The target is a bacterial methylated-DNA--[protein]-cysteine S-methyltransferase.

Target sequence: MRAVGSKFAKPMTYCLFDTAFGVCGIAWREADGADAVPAVTRFQLPEATAAETESTLAELTRAEGAAAPPPVIAEVIEKIRRHFRGDLQDFSEVRVEPEGAGPFALAVYAAARNIPAGQVRSYGELARVLKRPAAARAVGQALGRNPVPLIIPCHRILGASGKLGGFSAHGGIATKARMLQIEGVVPGASGS

Starting binder sequence: MRRRLPEAEFRRLERHFMPILDRVFGGELMMEGLLAEMRKMTPEERERFAQVLEQYERRRAAQ

Folding the sequences together gives this model.
């Protein structure tokens, strides 16, 4: 009968698009059936060049090529463009399927998604929300592997006492600082 | 989409921003402090600083 796509996940597709931060990429899993909604599986912040951004995304998704986004993904793309221009958006309703995430990582991502733009939390605060107060390091590891930055707002989690925290998988400290700046994060905003 | 600065321009801007870069990578500047420094910059300076910071961080990670 059907050899590909039966009991296994649908293949991922992706596209690239310009933003104020540079060329980004988005990947989604195609819907099963006419009424299913595609889910975002990866968001790629800019690499040094558009070609590197595409190469990284294509490797991670194993897609055979880029494709035009369906309407719901096109809407997410436009929200991302607006957000990076300083017209802040709420991504809480975007469907995500973070590739390779186990139950703990999924819980971390859900907790991070509750942090609104303009606010930050510490890794320890997030661990306490999860009722795992000794798990700050594990929280940081899960956030470092976040395949859907911005939509899962890992940039809003900082180290103890406002330390920079990591962002190496997502464009480093410069990108983290730019994202927090456009969101209006000010001194003393932690915990809000 | 070009994110990388040419070598001569990178070195000039690196020298210009070195006091902030030293504090960031020396562990003395917290995120609140970095954002405060960036607010002192014009939009054009801020864009250049972000490019330098990103390229500087990548070079450090490669060594």
């Amino acid at each position: 009968m059907r050899a590909v796509g039966s009991k296994f996940a649908k293949p991922m597709t992706y596209c690239l698009f310009d933003t104020a931060f540079g060329v980004c990429g988005i990947a989604w899993r195609e819907a099963d059936g006419a009424d299913a909604v595609p889910a975002v599986t990866r968001f790629q912040l800019p690499e040094a060049t558009a070609a590197e951004t595409e190469s990284t995304l294509a490797e991670l998704t194993r897609a055979e090529g880029a494709a035009a986004p369906p309407p719901v993904i096109a809407e997410v793309i436009e929200k991302i463009r607006r957000h990076f221009r300083g017209d802040l958006q709420d991504f809480s309703e975007v469907r995500v399927e973070p590739e390779g995430a186990g139950p703990f990582a999924l819980a971390v991502y859900a907790a991070a998604r509750n942090i609104p733009a303009g606010q930050v939390r510490s890794y320890g605060e997030l661990a306490r929300v999860l009722k795992r107060p000794a798990a700050a390091r594990a929280v940081g590891q899960a956030l470092g592997r976040n395949p859907v930055p911005l939509i899962i707002p890992c940039h809003r989690i900082l180290g103890a006492s406002g330390k920079l925290g990591g962002f190496s998988a997502h464009g480093g400290i410069a990108t983290k600082a730019r994202m927090l700046q456009i969101e209006g994060v000010v001194p003393g905003a932690s915990g809000s | 989409m070009r994110r990388r600065l040419p070598e001569a321009e990178f070195r000039r801007l690196e020298r210009h921003f070195m006091p902030i870069l030293d504090r960031v990578f020396g562990g003395e500047l917290m995120m609140e402090g970095l954002l405060a420094e960036m607010r002192k910059m014009t939009p054009e300076e801020r864009e250049r600083f972000a490019q330098v910071l990103e390229q500087y961080e990548r070079r450090r990670a490669a060594q």

All structures and binding outcomes here are computed predictions, and none has been measured.

## Design 1: M31P

Problem: Binder Met31, in helix 2, packs against target Leu158, Leu164, Lys176, Ala177 and Leu180. Is the M31P variant predicted to bind more strongly?

Solution: No, it is predicted to be far weaker, with no reliable bound position. Proline probably leaves this largely nonpolar patch unfilled and may distort the helix.

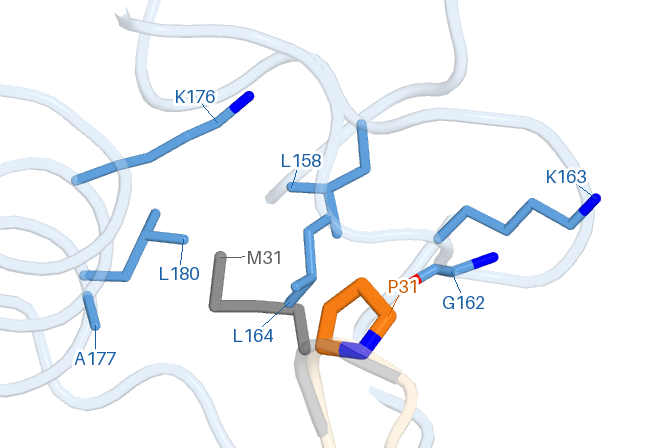
M31P overlaid on the earlier pose, with the old side chain gray, the new one orange, and target residues including Leu158, Leu164 and Leu180 blue. These views use one predicted model apiece and draw its polar contacts as dashes; the discussion ignores those that don't recur across predictions.

## Design 2: L53K

Problem: Binder Leu53, in helix 3, rests on target Ile173 and Ala174. Does L53K help or harm predicted binding?

Solution: It harms it greatly, and the complex becomes uncertain. Burying lysine's charge against these nonpolar residues is likely costly.

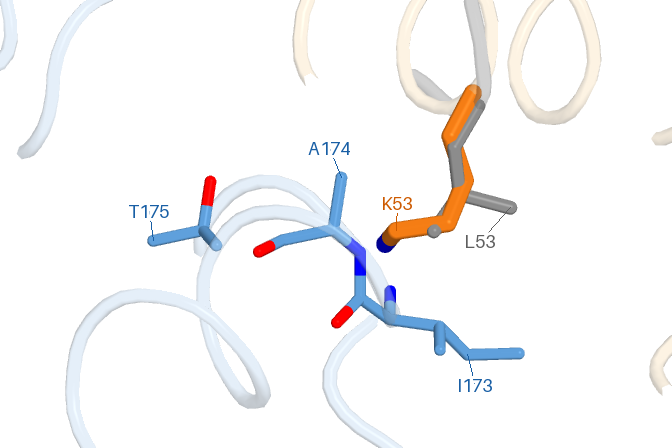
L53K superimposed on the earlier pose beside target Ile173, Ala174 and Thr175.

## Design 3: L34Q

Problem: Binder Leu34, in helix 2, touches target Ala177. Should L34Q be expected to gain binding?

Solution: No, a large loss is predicted, without a dependable docking position. Glutamine's polar amide seems a poor partner for alanine's methyl group.

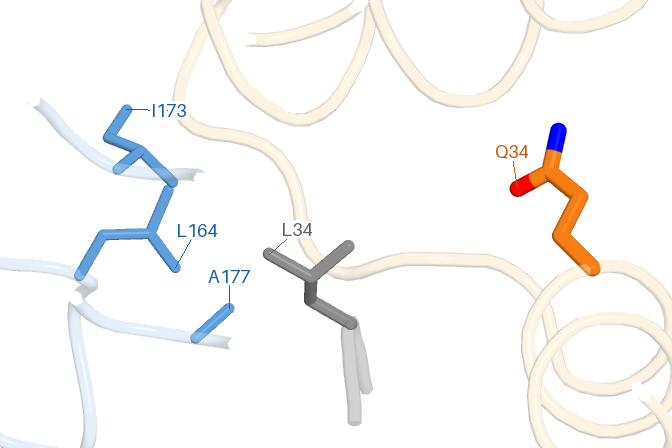
L34Q placed on the earlier pose near target Leu164, Ile173 and Ala177.

## Design 4: M31Y

Problem: Binder Met31 reaches between the target's loop residues Leu158 and Leu164 and the helix bearing Ala177. Is M31Y a stronger binder in the predictions?

Solution: No, it is predicted to be weaker, and its placement is unclear. A rigid aromatic ring may fit poorly where flexible methionine can adapt.

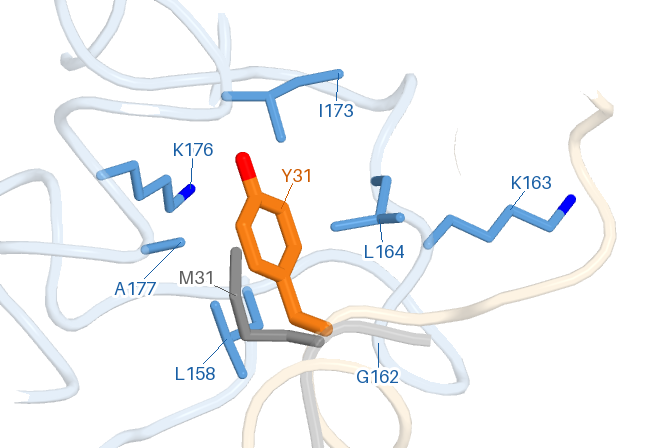
M31Y among target Leu158, Leu164, Lys176 and Ala177.

## Design 5: V52L+E57L

Problem: In binder helix 3, Val52 has no consistent target contact, while Glu57 touches target Gly172 and Ile173 and hydrogen-bonds to the latter's backbone. Does V52L+E57L help or harm?

Solution: It severely harms predicted binding, leaving no trustworthy arrangement. Leucine cannot make Glu57's hydrogen bond, a plausible cause, though the two mutations are not separated.

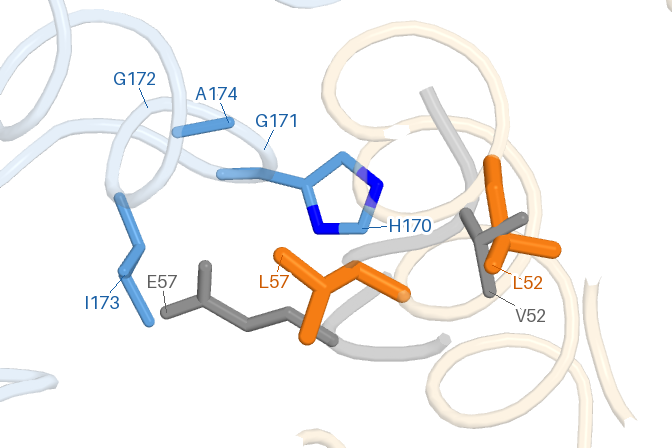
V52L+E57L with target Gly172, Ile173 and Ala174.

## Design 6: L53I

Problem: Binder Leu53 lies against target Ile173 and Ala174. Should L53I count as a gain-of-binding variant?

Solution: No, predicted binding falls sharply, and the new contacts are uncertain. Since isoleucine, like lysine, fares badly, shape probably matters alongside hydrophobicity: isoleucine branches closer to the backbone than leucine does.

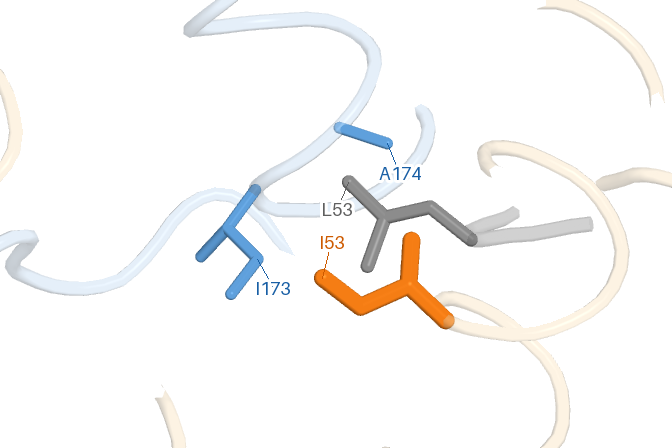
L53I beside target Ile173 and Ala174.

## Design 7: E32F

Problem: Binder Glu32, in helix 2, touches target Pro187. Is the E32F variant expected to bind more strongly?

Solution: Yes, it is predicted to be stronger. Phe32 keeps that contact and adds target Val120, Val185 and Val186, nonpolar loop residues that likely suit a ring better than a charge. This design replaces the start as the running best.

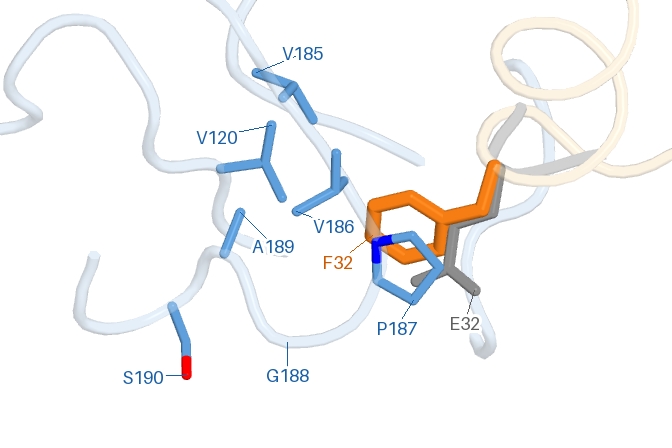
E32F with target Val120, Val185, Val186 and Pro187.

## Design 8: R3Y

Problem: In the running best, binder loop residue Arg3 only grazes target Ala48. Does R3Y help or harm?

Solution: Neither, really: predicted binding is about the same. Tyr3 finds no lasting target contact, suggesting this position contributes little. Arg3 stays.

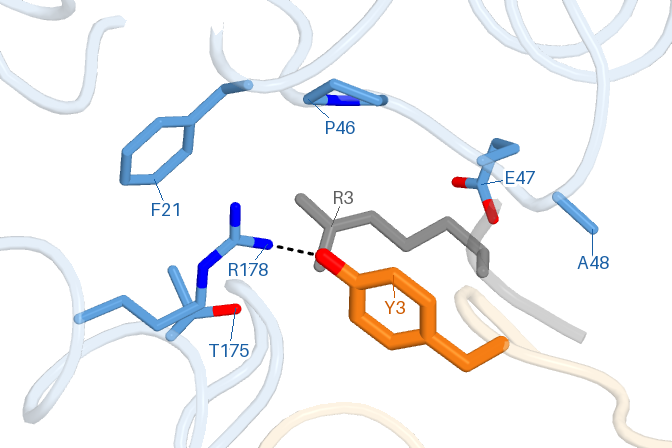
R3Y with target Pro46, Glu47 and Ala48.

## Design 9: L29R

Problem: Binder Leu29, in a loop, lightly brushes target Leu164. Should L29R be considered a gain-of-binding variant?

Solution: No, it loses much of its predicted binding and cannot be placed reliably. Leucine's faint target contact does not explain so large an effect.

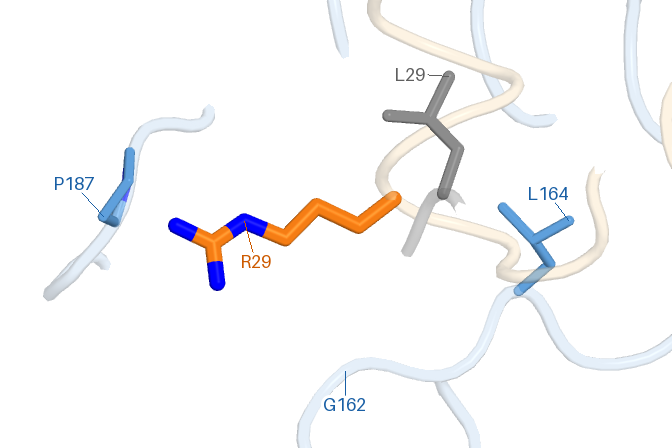
L29R overlaid on the earlier pose with target Gly162, Leu164 and Pro187.

## Design 10: L35F+E54D

Problem: Binder Leu35, in helix 2, nestles among target Ala177, Leu180, Gln181 and Val185. Binder Glu54, in helix 3, skims target Gly171 and Ala174. Is L35F+E54D predicted to bind more strongly?

Solution: No, it is predicted to be far weaker, with no settled pose. Phenylalanine may crowd a leucine-sized space, but neither mutation is tested alone.

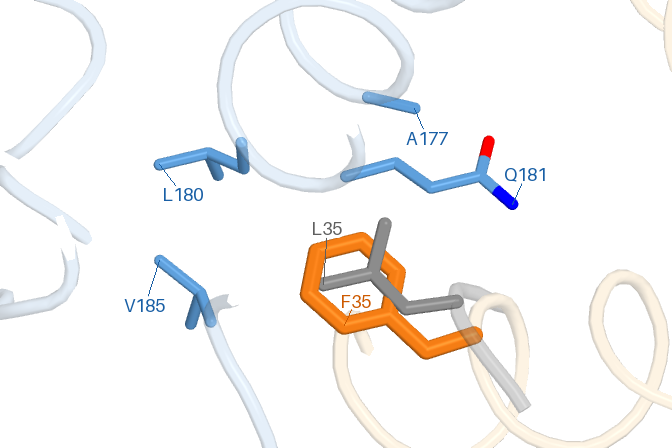
L35F among target Ala177, Leu180, Gln181 and Val185.

## Design 11: L35E+E57R

Problem: Binder Leu35 sits in the patch around target Leu180, and binder Glu57 hydrogen-bonds to the backbone of target Ile173. Does L35E+E57R help or harm?

Solution: It harms predicted binding badly, and no convincing complex emerges. A charge in the mostly nonpolar patch, the loss of a hydrogen-bond acceptor, or both could be responsible.

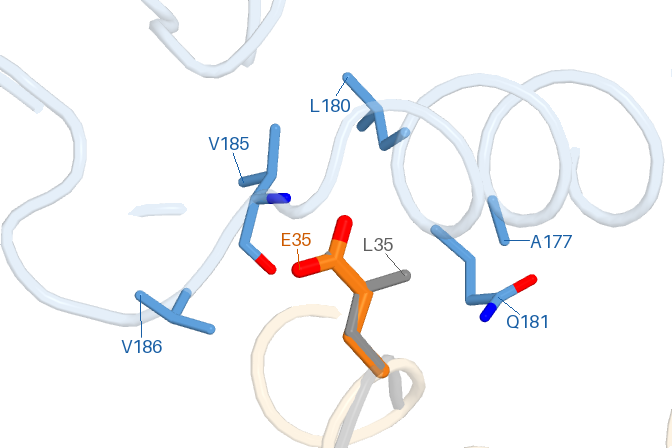
L35E set on the earlier pose near target Ala177, Leu180 and Val185.

## Design 12: M30G+E54D

Problem: Binder loop residue Met30 leans on target Lys163, while binder Glu54 just reaches target Gly171 and Ala174. Should M30G+E54D be expected to gain binding?

Solution: Yes, a gain is predicted, and both mutations join E32F in the running best. Gly30 grazes target Gly162 and Leu164, and Asp54 keeps its predecessor's light contacts. Elsewhere, binder Met1 meets target Phe21 and Arg178, while binder Arg2 touches target Glu47 and leaves the like charge of Arg178. Glycine's flexibility may let the binder settle differently, though neither mutation can take sole credit.

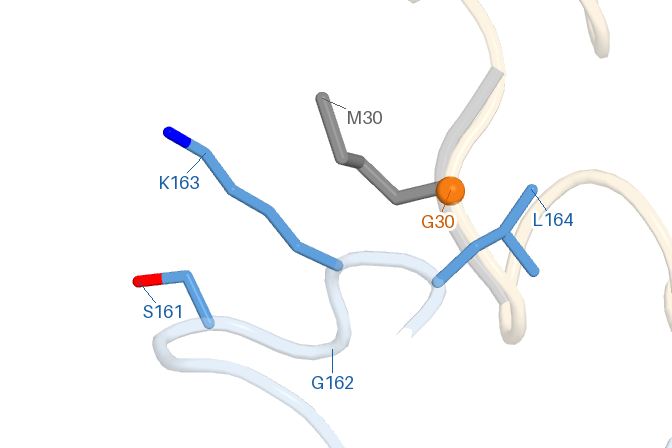
M30G beside target Gly162, Lys163 and Leu164.

## Design 13: L34R

Problem: Binder Leu34 lies against Ala177 on the target helix. Is the L34R variant predicted to be a stronger binder?

Solution: No, it is modelled as far weaker, with an unresolved position. As with glutamine, a polar group probably spoils a nonpolar contact.

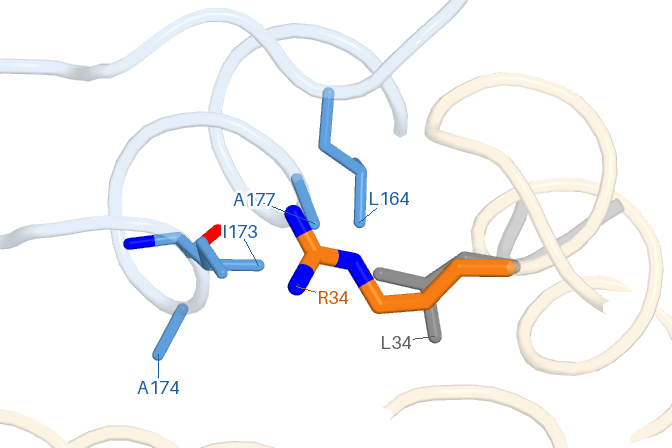
L34R superimposed on the earlier pose near target Ile173, Ala174 and Ala177.

## Design 14: E57K

Problem: Binder Glu57 contacts target Gly172 and Ile173, with a hydrogen bond to the Ile173 backbone. Does E57K help or harm?

Solution: It greatly harms predicted binding. Lys57 still touches Ile173 but loses Gly172 and the hydrogen bond. Glutamate likely caps an exposed backbone NH at the start of the target helix, which lysine, arginine and leucine side chains cannot do.

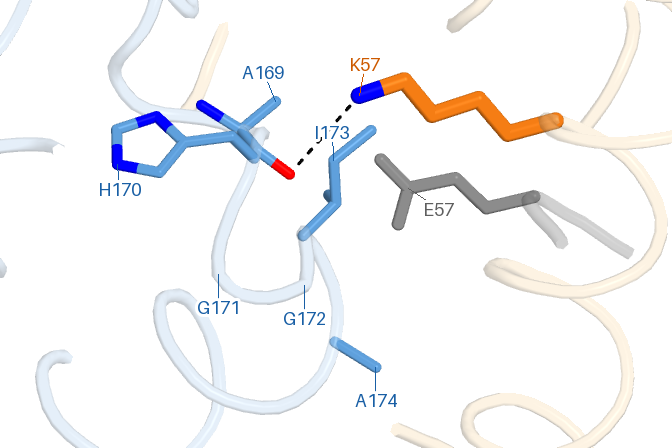
E57K with target Gly171, Gly172 and Ile173.

## Design 15: R2I

Problem: Binder loop residue Arg2 rests against target Pro46 and Glu47. Should R2I count as a gain-of-binding variant?

Solution: No, it is predicted to be about neutral. Ile2 shifts to target Ala174 and Arg178, while binder Met1 loses target Phe21 and Arg178, so gains and losses may cancel. Arg2 stays.

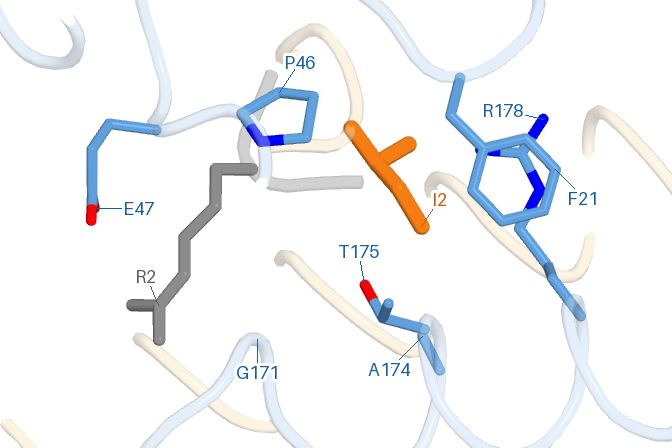
R2I with target Pro46, Glu47, Ala174 and Arg178.

## Design 16: A50L

Problem: Binder Ala50, in helix 3, scarcely reaches target Ala174 and Arg178. Is the A50L variant expected to bind more strongly?

Solution: Yes, stronger binding is predicted, and A50L joins the running best. Leu50 packs against both residues, probably filling space that alanine leaves open. Binder Met1 also trades target Phe21 for Ala174.

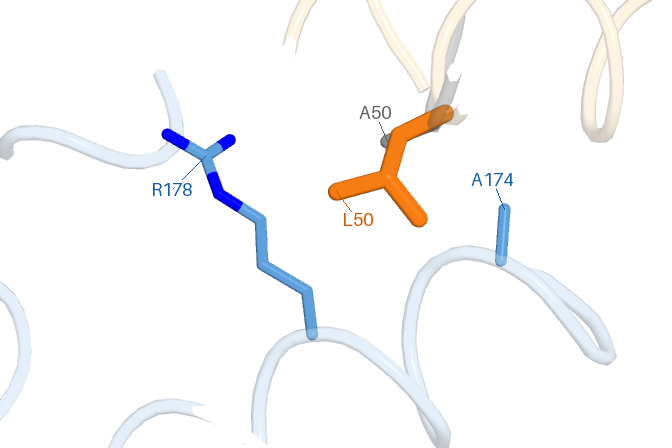
A50L beside target Ala174 and Arg178.

## What the predictions favor

The best design overall carries M30G+E32F+A50L+E54D. Its interface is modelled with confidence, and it is predicted to bind far better than the start.

Final binder sequence: MRRRLPEAEFRRLERHFMPILDRVFGGELGMFGLLAEMRKMTPEERERFLQVLDQYERRRAAQ

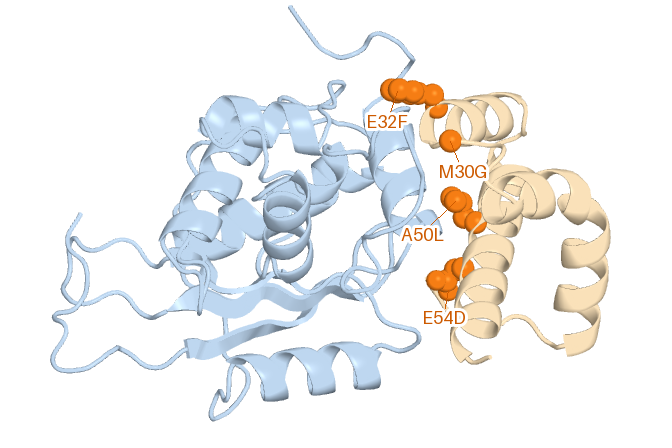
The final complex, with the target pale blue, the binder pale orange and the side chains changed by M30G+E32F+A50L+E54D as orange spheres.

The predictions favor a closely fitted nonpolar face against the target helix from Ile173 to Gln181 and its neighboring loops. On the binder, that means flexible Met31, leucines at 34, 35, 50 and 53, and aromatic Phe32 facing the target's valines and Pro187. Binder Val24, Phe25 and Met38 add packing but are not varied, and Gly30 and Asp54 are favored as a pair.

Among polar contacts, the predictions favor keeping binder Glu57 as an acceptor for the backbone of target Ile173. Binder Glu47 also forms a salt bridge with target Arg178, whose contribution is untested. The mutations at binder positions 2 and 3 make little predicted difference.

The predictions argue against polar or charged replacements for binder Leu29, Leu34 and Leu53, proline or tyrosine at 31, isoleucine at 53 and lysine at 57. Extra bulk or charge at 35 also looks unfavorable, though that evidence comes only from paired mutations.